The target is an SRPBCC family protein from bacteria.

Target sequence: MKVQKMIEIKAIPEKIWPYLIVPEKVLQWCITYKRFEYAGDQHRGVGTPLYIEEQAGVGLTKMQFKVTEWEENARLALQMVSGTSYKSYRQELPLEPIQSGSRFTFMEEIILPYGIFGKLIGLLAERMSSATVDKMFLKLRTLVEA

Starting binder sequence: MTKEERKKRIEELRFNINILPSIIEYFKEEAEEDDDDDDEDGAEIAKVLKEILKAMLEQALEEEAEAQ

The predicted pose of the binder on its target:
């Protein structure tokens, strides 16, 4: 399952970046997240451990992530390291200045378990996930541009 | 098949089965809004996958019970 969507926000990257890294701000727009927390003493940069609880269907997934890319005000990337039956869960969050503000891109890749059945479920889930990202984007833009 | 492999299979089947109700509901709601046959097909495909995976889970649980 792969989702890639972008939104233009009328604000400089520095106003958006806190909504990617500050737990209480992340939870204001990431509507599937029940928890987003730093899981250790490191709270910035590559290798930062994160704990995320996310609603997945009728269940709650409890996951450990590691920051794989961190460019202040420009790019965040995460990779799941443990906690659930997903075979892989990765996000990439580029944030680019443009003349009218910023362009924020949300890229997500999830590999479901159990071979071909996981692939088929993933293909069906792409449309639902894409629609969810659209809702998240509207909340993010409202929060930042308010 | 080892005990760990049987338990992992059961866990993975349950995980995938638990995702499908939200997908079914999503496609049903979309079909009502846009009259698109592909949305109705998506809901039906998701329902069939759920039934297949439930049957596979039942078999996996029987195998686990026999191994205990």
């Amino acid at each position: 399952m792969k989702v890639q969507k972008m939104i233009e926000i009328k604000a400089i990257p520095e106003k958006i970046w806190p909504y990617l890294i500050v737990p209480e701000k992340v939870l204001q727009w990431c509507i599937t997240y029940k928890r987003f927390e730093y899981a250790g003493d490191q709270h910035r940069g590559v290798g930062t451990p994160l704990y995320i609880e996310e609603q997945a269907g009728v269940g709650l997934t409890k996951m450990q992530f590691k920051v794989t890319e961190w460019e202040e005000n420009a790019r965040l990337a995460l990779q799941m390291v443990s906690g659930t039956s997903y075979k892989s869960y990765r996000q990439e969050l580029p944030l680019e200045p443009i003349q009218s503000g910023s362009r924020f891109t949300f890229m997500e890749e999830i590999i479901l378990p159990y071979g071909i059945f996981g692939k088929l479920i993933g293909l069906l889930a792409e449309r639902m996930s894409s629609a969810t990202v659209d809702k998240m984007f509207l909340k993010l833009r409202t929060l930042v541009e308010a | 098949m080892t005990k760990e492999e049987r338990k992992k299979r059961i866990e993975e089947l349950r995980f995938n089965i638990n995702i499908l109700p939200s997908i079914i509901e999503y496609f049903k709601e979309e079909a009502e809004e846009d009259d698109d046959d592909d949305d109705e097909d998506g809901a039906e495909i998701a329902k069939v996958l759920k039934e297949i995976l439930k049957a596979m889970l039942e078999q996996a649980l029987e195998e686990e019970a026999e191994a205990q």

All structures and binding changes described here were predicted by a computational model rather than measured.

## Design 1: N18I and F27K

The N18I and F27K variant was predicted to bind far more weakly than the starting binder, our first reference. In the reference, the binder's Asn18 lay against target Val58 and shared a backbone hydrogen bond with it, while Phe27 rested on target Leu124 and Arg127. The variant could not be placed reliably on the target. A lysine near Arg127 might repel it, but either mutation could have been responsible, and neither was kept.

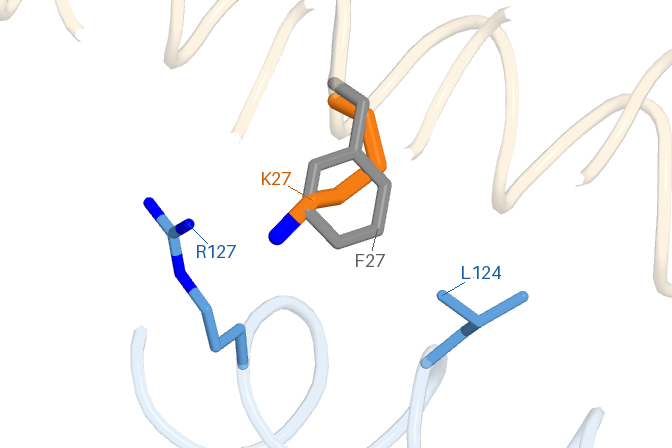
F27K laid onto the earlier design's pose beside target Leu124 and Arg127, with the old side chain in gray, the new one in orange and target residues in blue. Dashes in these pictures mark polar contacts in a single prediction; the text goes by what most predictions agree on, which may be fewer bonds.

## Design 2: F27Y

The F27Y mutant was expected to bind the target more avidly than the reference. The binder's Tyr27 preserved the ring's contacts with target Leu124 and Arg127 and added a hydrogen bond to the Leu124 backbone. On the binder's second helix, Leu49 also exchanged target Leu120 for Ile121. The likeliest reading is that the hydroxyl supplied a polar anchor without sacrificing aromatic packing. This design became the reference.

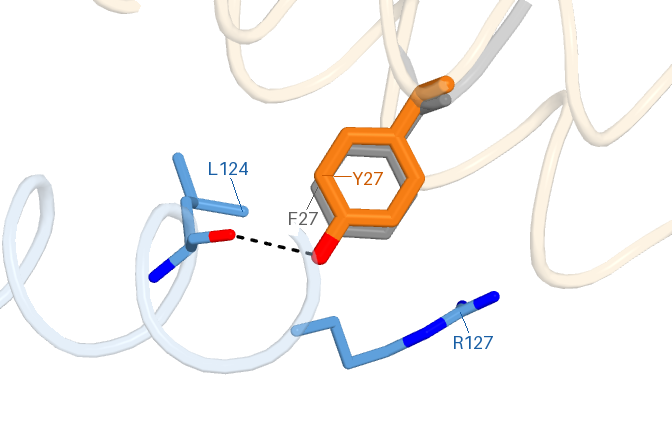
F27Y with target Leu124 and Arg127.

## Design 3: Y26A and D39Q

The computed effect of Y26A with D39Q on binding was strongly unfavorable. The binder's Tyr26 had spanned target Arg127, Met128 and Ala131, whereas alanine reached only Met128. Gln39 still touched target Arg127 but lacked the aspartate's salt bridge, and binder Ser22 lost contact with Met128. Both the smaller buried surface and the missing charge pair may have contributed, and the mutations were dropped.

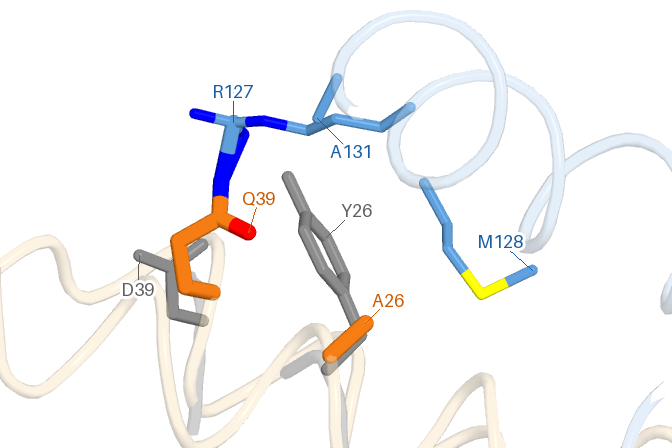
Y26A and D39Q with target Arg127, Met128 and Ala131.

## Design 4: Y27W and E30D

On this prediction, Y27W with E30D made binding weaker. The binder's Trp27 retained the packing against target Leu124 and Arg127, along with a hydrogen bond to the Leu124 backbone. Asp30 even formed a salt bridge to target Arg127, which Glu30 had only grazed. These contacts did not explain the loss, and the reference kept Tyr27 and Glu30.

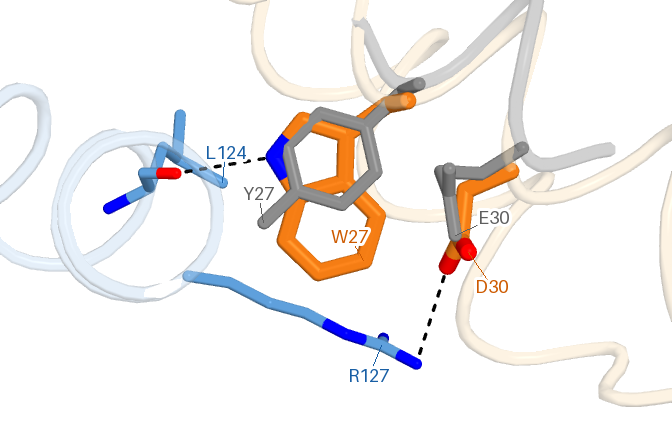
Y27W and E30D with target Leu124 and Arg127.

## Design 5: L13E and S22N

Computationally, the binder carrying L13E and S22N bound much less well than the reference. Its Leu13 had leaned on target Tyr114 and its Ser22 on target Met128, but the variant had no trustworthy binding position. Glutamate may have been costly to bury against an aromatic ring, or asparagine may have fitted poorly where a small serine had sat. The two effects could not be separated, and both mutations were discarded.

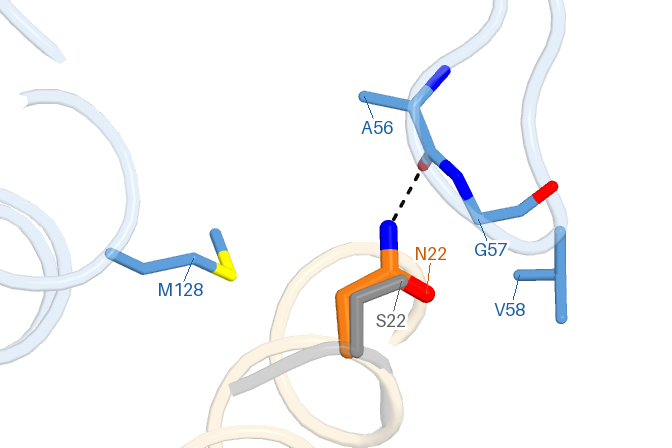
S22N with target Ala56, Gly57, Val58 and Met128.

## Design 6: Y26N and L53M

Under Y26N and L53M, predicted affinity for the target fell sharply. Like alanine before it, asparagine at binder position 26 held on to target Met128 but gave up Arg127 and Ala131. The binder's Met53 touched target Phe117 as leucine had. Suspicion therefore fell mainly on the loss of the broad tyrosine ring, although that change was not tested alone. The reference stayed as it was.

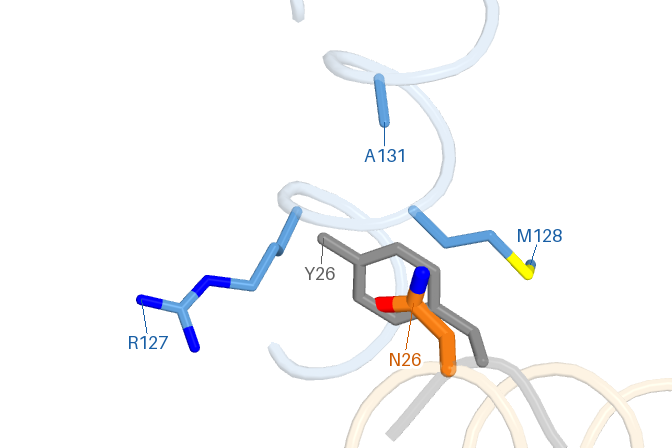
Y26N with target Arg127, Met128 and Ala131.

## Design 7: N18L and L49Y

Set against the reference, the N18L and L49Y variant was predicted to bind far more weakly. The binder's Asn18 had contacted target Val58, and its Leu49 had nestled against target Phe117 and Ile121. No dependable complex emerged for the variant, which was set aside. Tyrosine may have been too bulky for that helical surface, though this was also the second large loss in a design that made position 18 hydrophobic.

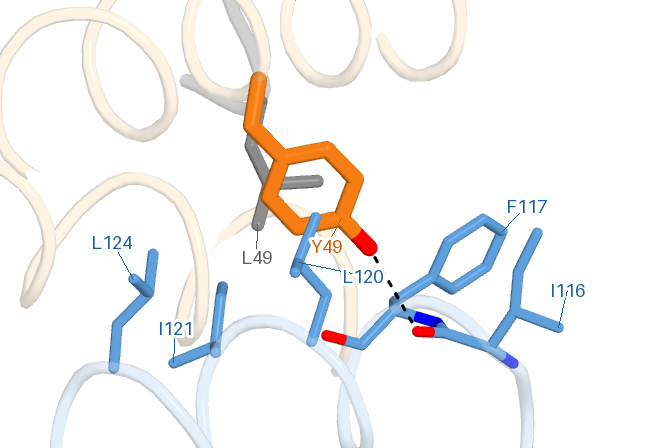
L49Y with target Ile116, Phe117, Leu120, Ile121 and Leu124.

## Design 8: R9N and N16L

The R9N and N16L mutant was expected to bind more tightly than the reference. The binder's Asn16 had touched target Pro113 and Ile121 and hydrogen-bonded to the Pro113 backbone. Leucine gave up that bond but kept the packing and extended it to target Leu112, Tyr114, Phe117 and Gly118. Binder Asn9 stayed against Tyr114 as arginine had, and binder Leu49 shifted from target Ile121 back to Leu120.

Filling this largely nonpolar corner, where a target loop meets a helix, was probably worth more than the hydrogen bond, although a contribution from R9N could not be excluded. Both mutations joined F27Y in the new reference.

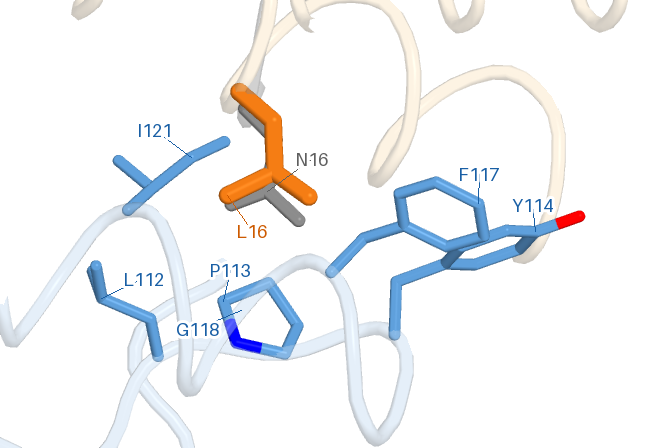
N16L with target Leu112, Pro113, Tyr114, Phe117, Gly118 and Ile121.

## Design 9: F15L and Y26L

The modelled effect of F15L with Y26L on binding was very unfavorable. The binder's Phe15 had lain among target Thr61, Ser85, Tyr86 and Pro113, while its Tyr26 covered target Arg127 and Met128. With leucines in both places, the binder's position became uncertain. Hydrophobicity alone was apparently insufficient, and at least one site probably needed the reach and flat face of a ring. Both aromatic residues were retained.

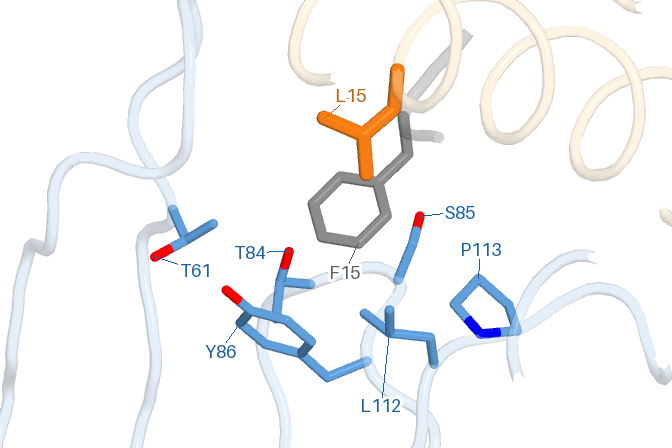
F15L laid onto the earlier design's pose, with target Thr61, Thr84, Ser85, Tyr86, Leu112 and Pro113.

## Design 10: A46F

On this prediction, A46F made binding much weaker. The binder's Ala46 had scarcely reached target Leu124, and phenylalanine now packed against it. However, binder Ile23 and Tyr27 both lost their packing on Leu124, and Ser22 lost target Met128, although Leu49 gained target Ile121. The new ring seemed to compete for a surface that the binder's first helix already covered. The mutation was not carried forward.

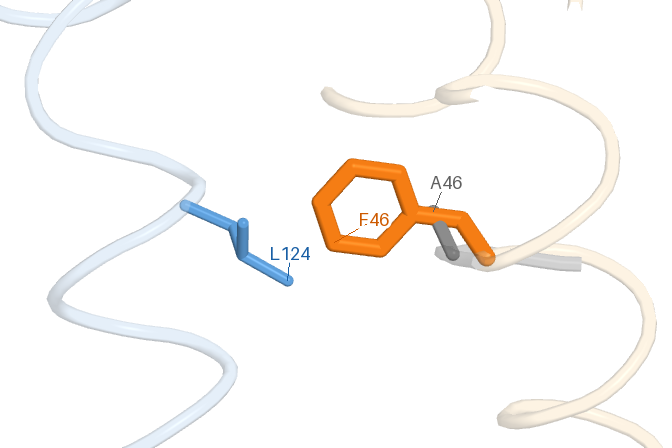
A46F with target Leu124.

## Design 11: E11K and E12D

Computationally, the binder carrying E11K and E12D bound comparably to the reference. Its residue 11 only brushed target Ser85, whichever charge it carried. Asp12 kept the contact with target Pro113, touched Tyr114 and hydrogen-bonded to Ser85, while binder Tyr27 lost its packing on target Arg127. The gains and loss may have cancelled, or the new bond may have offered little over a bond to water. The reference was unchanged.

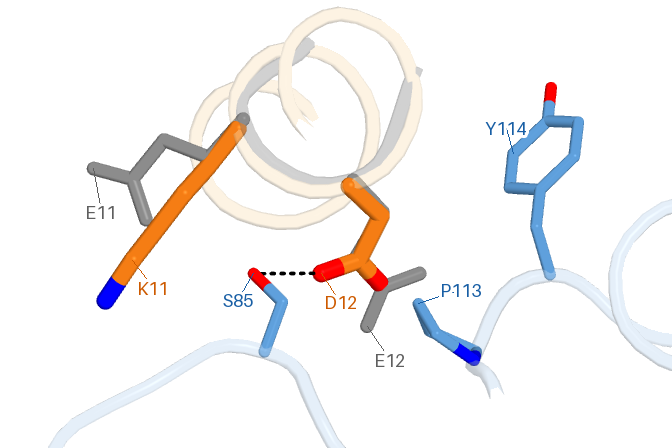
E12D and E11K with target Ser85, Pro113 and Tyr114.

## Design 12: I23M

Under I23M, predicted affinity went down. The binder's Ile23 had sat against target Leu124, Ala125 and Met128, and methionine kept those neighbors while also reaching Ile121. Next door, binder Ser22 lost its contact with Met128. A longer, more flexible side chain may have cost more to immobilize, or disturbed the packing around it. Isoleucine stayed.

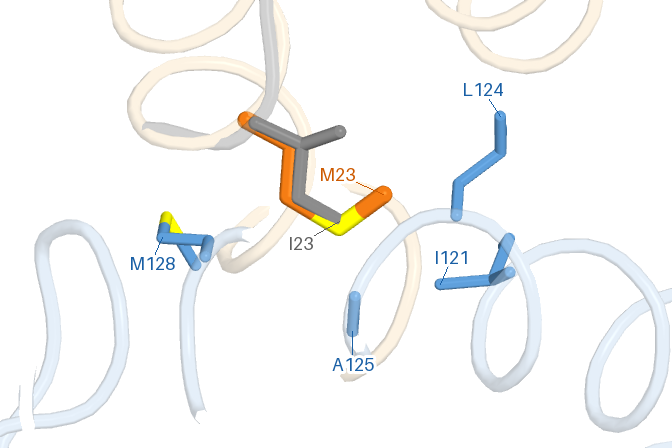
I23M with target Ile121, Leu124, Ala125 and Met128.

## Design 13: G42L and M56Q

Compared with the reference, the G42L and M56Q variant was predicted to bind more tightly. The binder's Met56 had rested on target Tyr114 and Phe117, and glutamine replaced that packing with a hydrogen bond to Tyr114. Binder Leu42 only skimmed target Leu124, as glycine had, and lightly touched Arg127. Elsewhere, binder Tyr26 gained a hydrogen bond to target Arg127, and Leu53 gained contact with target Tyr114.

The new polar contacts may have helped, and replacing glycine may have steadied the second helix, so neither mutation could take sole credit. Both were carried into the new reference.

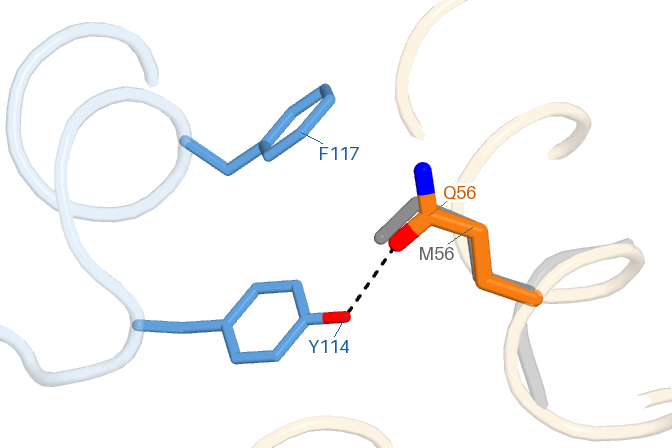
M56Q with target Tyr114 and Phe117.

## Design 14: N9M

The N9M mutant was expected to bind about as well as the reference. The binder's Met9 lay against target Tyr114 just as asparagine had, while binder Gln56 gained packing on that ring and Glu12 lost it. Arginine, asparagine and methionine had all made the same contact from position 9, suggesting a tolerant site. Asn9 remained.

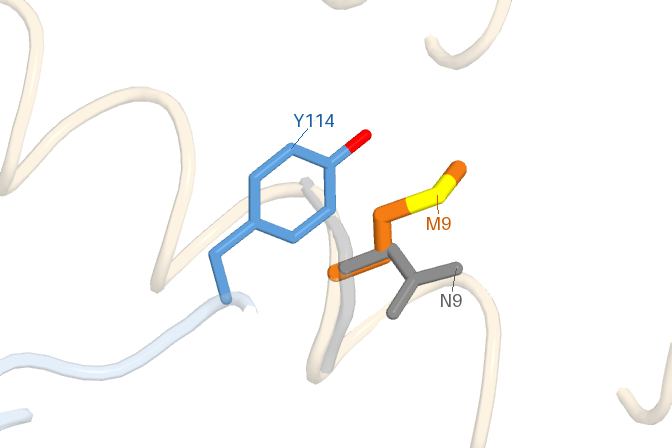
N9M with target Tyr114.

## Design 15: E12D and D38E

The predicted effect of E12D with D38E on binding was essentially nil. The binder's Asp12 touched target Pro113 and Tyr114 like the glutamate it replaced, and the Ser85 hydrogen bond of design 11 did not reappear. Binder residue 38 had no lasting contact with the target in either form. Both swaps preserved charge and contacts, which probably explained the indifference, and neither was kept.

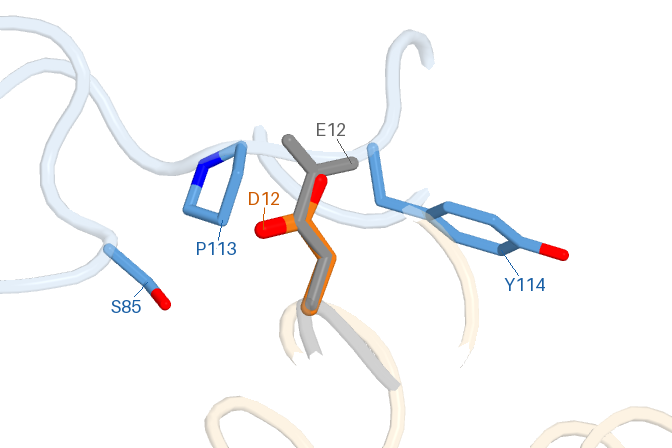
E12D with target Ser85, Pro113 and Tyr114.

## Design 16: E12D and I23L

On this prediction, E12D with I23L made no appreciable difference to binding. The binder's Asp12 again kept target Pro113 and Tyr114, and Leu23 matched isoleucine's contacts with target Leu124, Ala125 and Met128. Binder Leu42 settled onto Leu124, while Tyr26 lost its hydrogen bond to target Arg127. Taken with I23M, this suggested that position 23 suited branched aliphatic side chains better than a long, unbranched one. The reference stood.

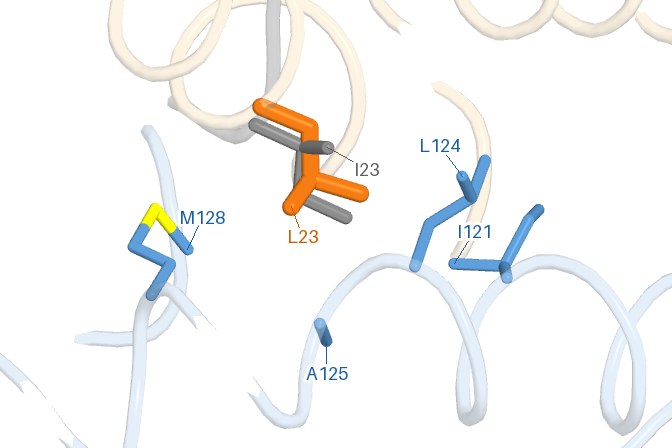
I23L with target Ile121, Leu124, Ala125 and Met128.

## Design 17: D38E

Computationally, the binder carrying D38E alone bound much like the reference. Neither aspartate nor glutamate at binder position 38 engaged the target consistently, so the extra methylene presumably had nothing to act on. The mutation was not adopted.

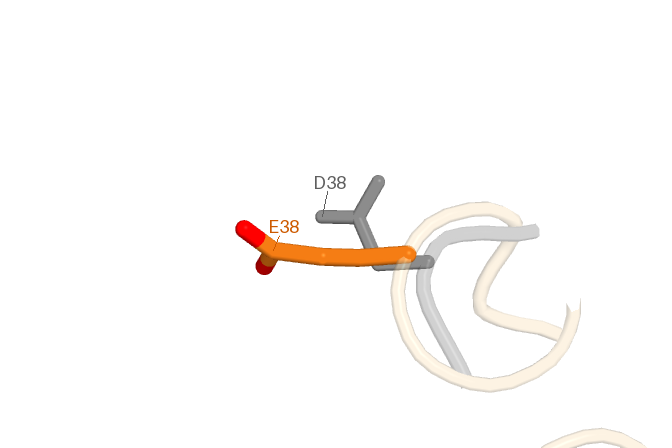
D38E, with no target residue near enough to be drawn.

## The best design and what the target favors

The best binder was design 13, which carried R9N, N16L, F27Y, G42L and M56Q. It was predicted to bind far better than the starting sequence, and its interface was modelled with confidence.

Final binder sequence: MTKEERKKNIEELRFLINILPSIIEYYKEEAEEDDDDDDEDLAEIAKVLKEILKAQLEQALEEEAEAQ

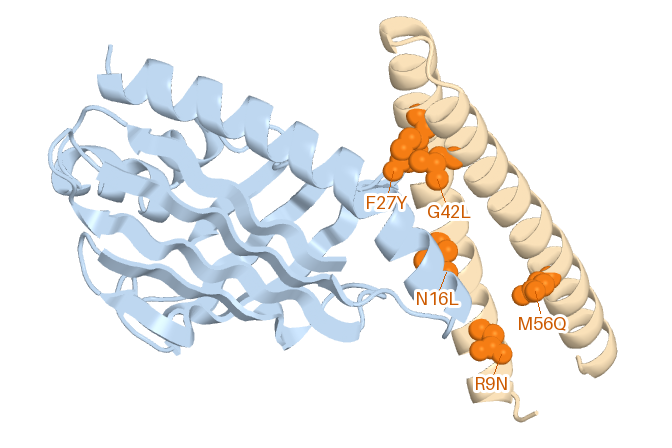
The whole final complex, with the target in pale blue, the binder in pale orange and side chains that differ from the start as orange spheres.

The predictions favored a largely hydrophobic face on the binder's first helix. That meant an aromatic ring at position 15 beside target Tyr86 and Pro113, leucine at 16 in the corner between target Pro113 and Ile121, and isoleucine or leucine at 23 against target Leu124, Ala125 and Met128. Tyrosines at binder positions 26 and 27 combined packing with hydrogen bonds to target Arg127 and the Leu124 backbone, respectively. Of the gains, only that from Tyr27 was isolated by a single mutation.

Around this core, the favored binder held Leu13 against target Tyr114, Asn18 against target Val58 and a small Ser22 beside target Met128. Its second helix covered target Phe117 with Leu49, Ile52 and Leu53 and offered Gln56 as a hydrogen-bond partner for target Tyr114. Acidic side chains at binder positions 30 and 39 paired with target Arg127, while positions 9, 11, 12 and 38 tolerated the changes tried.

The predictions argued against a bulky ring at binder position 46 and methionine at 23. Less certainly, because these mutations came in pairs, they disfavored removing the rings at 15, 26 or 27, putting a charge at 13, making 18 hydrophobic, enlarging 22 or 49, neutralizing 39, or combining Trp27 with Asp30. Added contacts did not guarantee better predicted binding, especially when neighboring residues lost their own packing.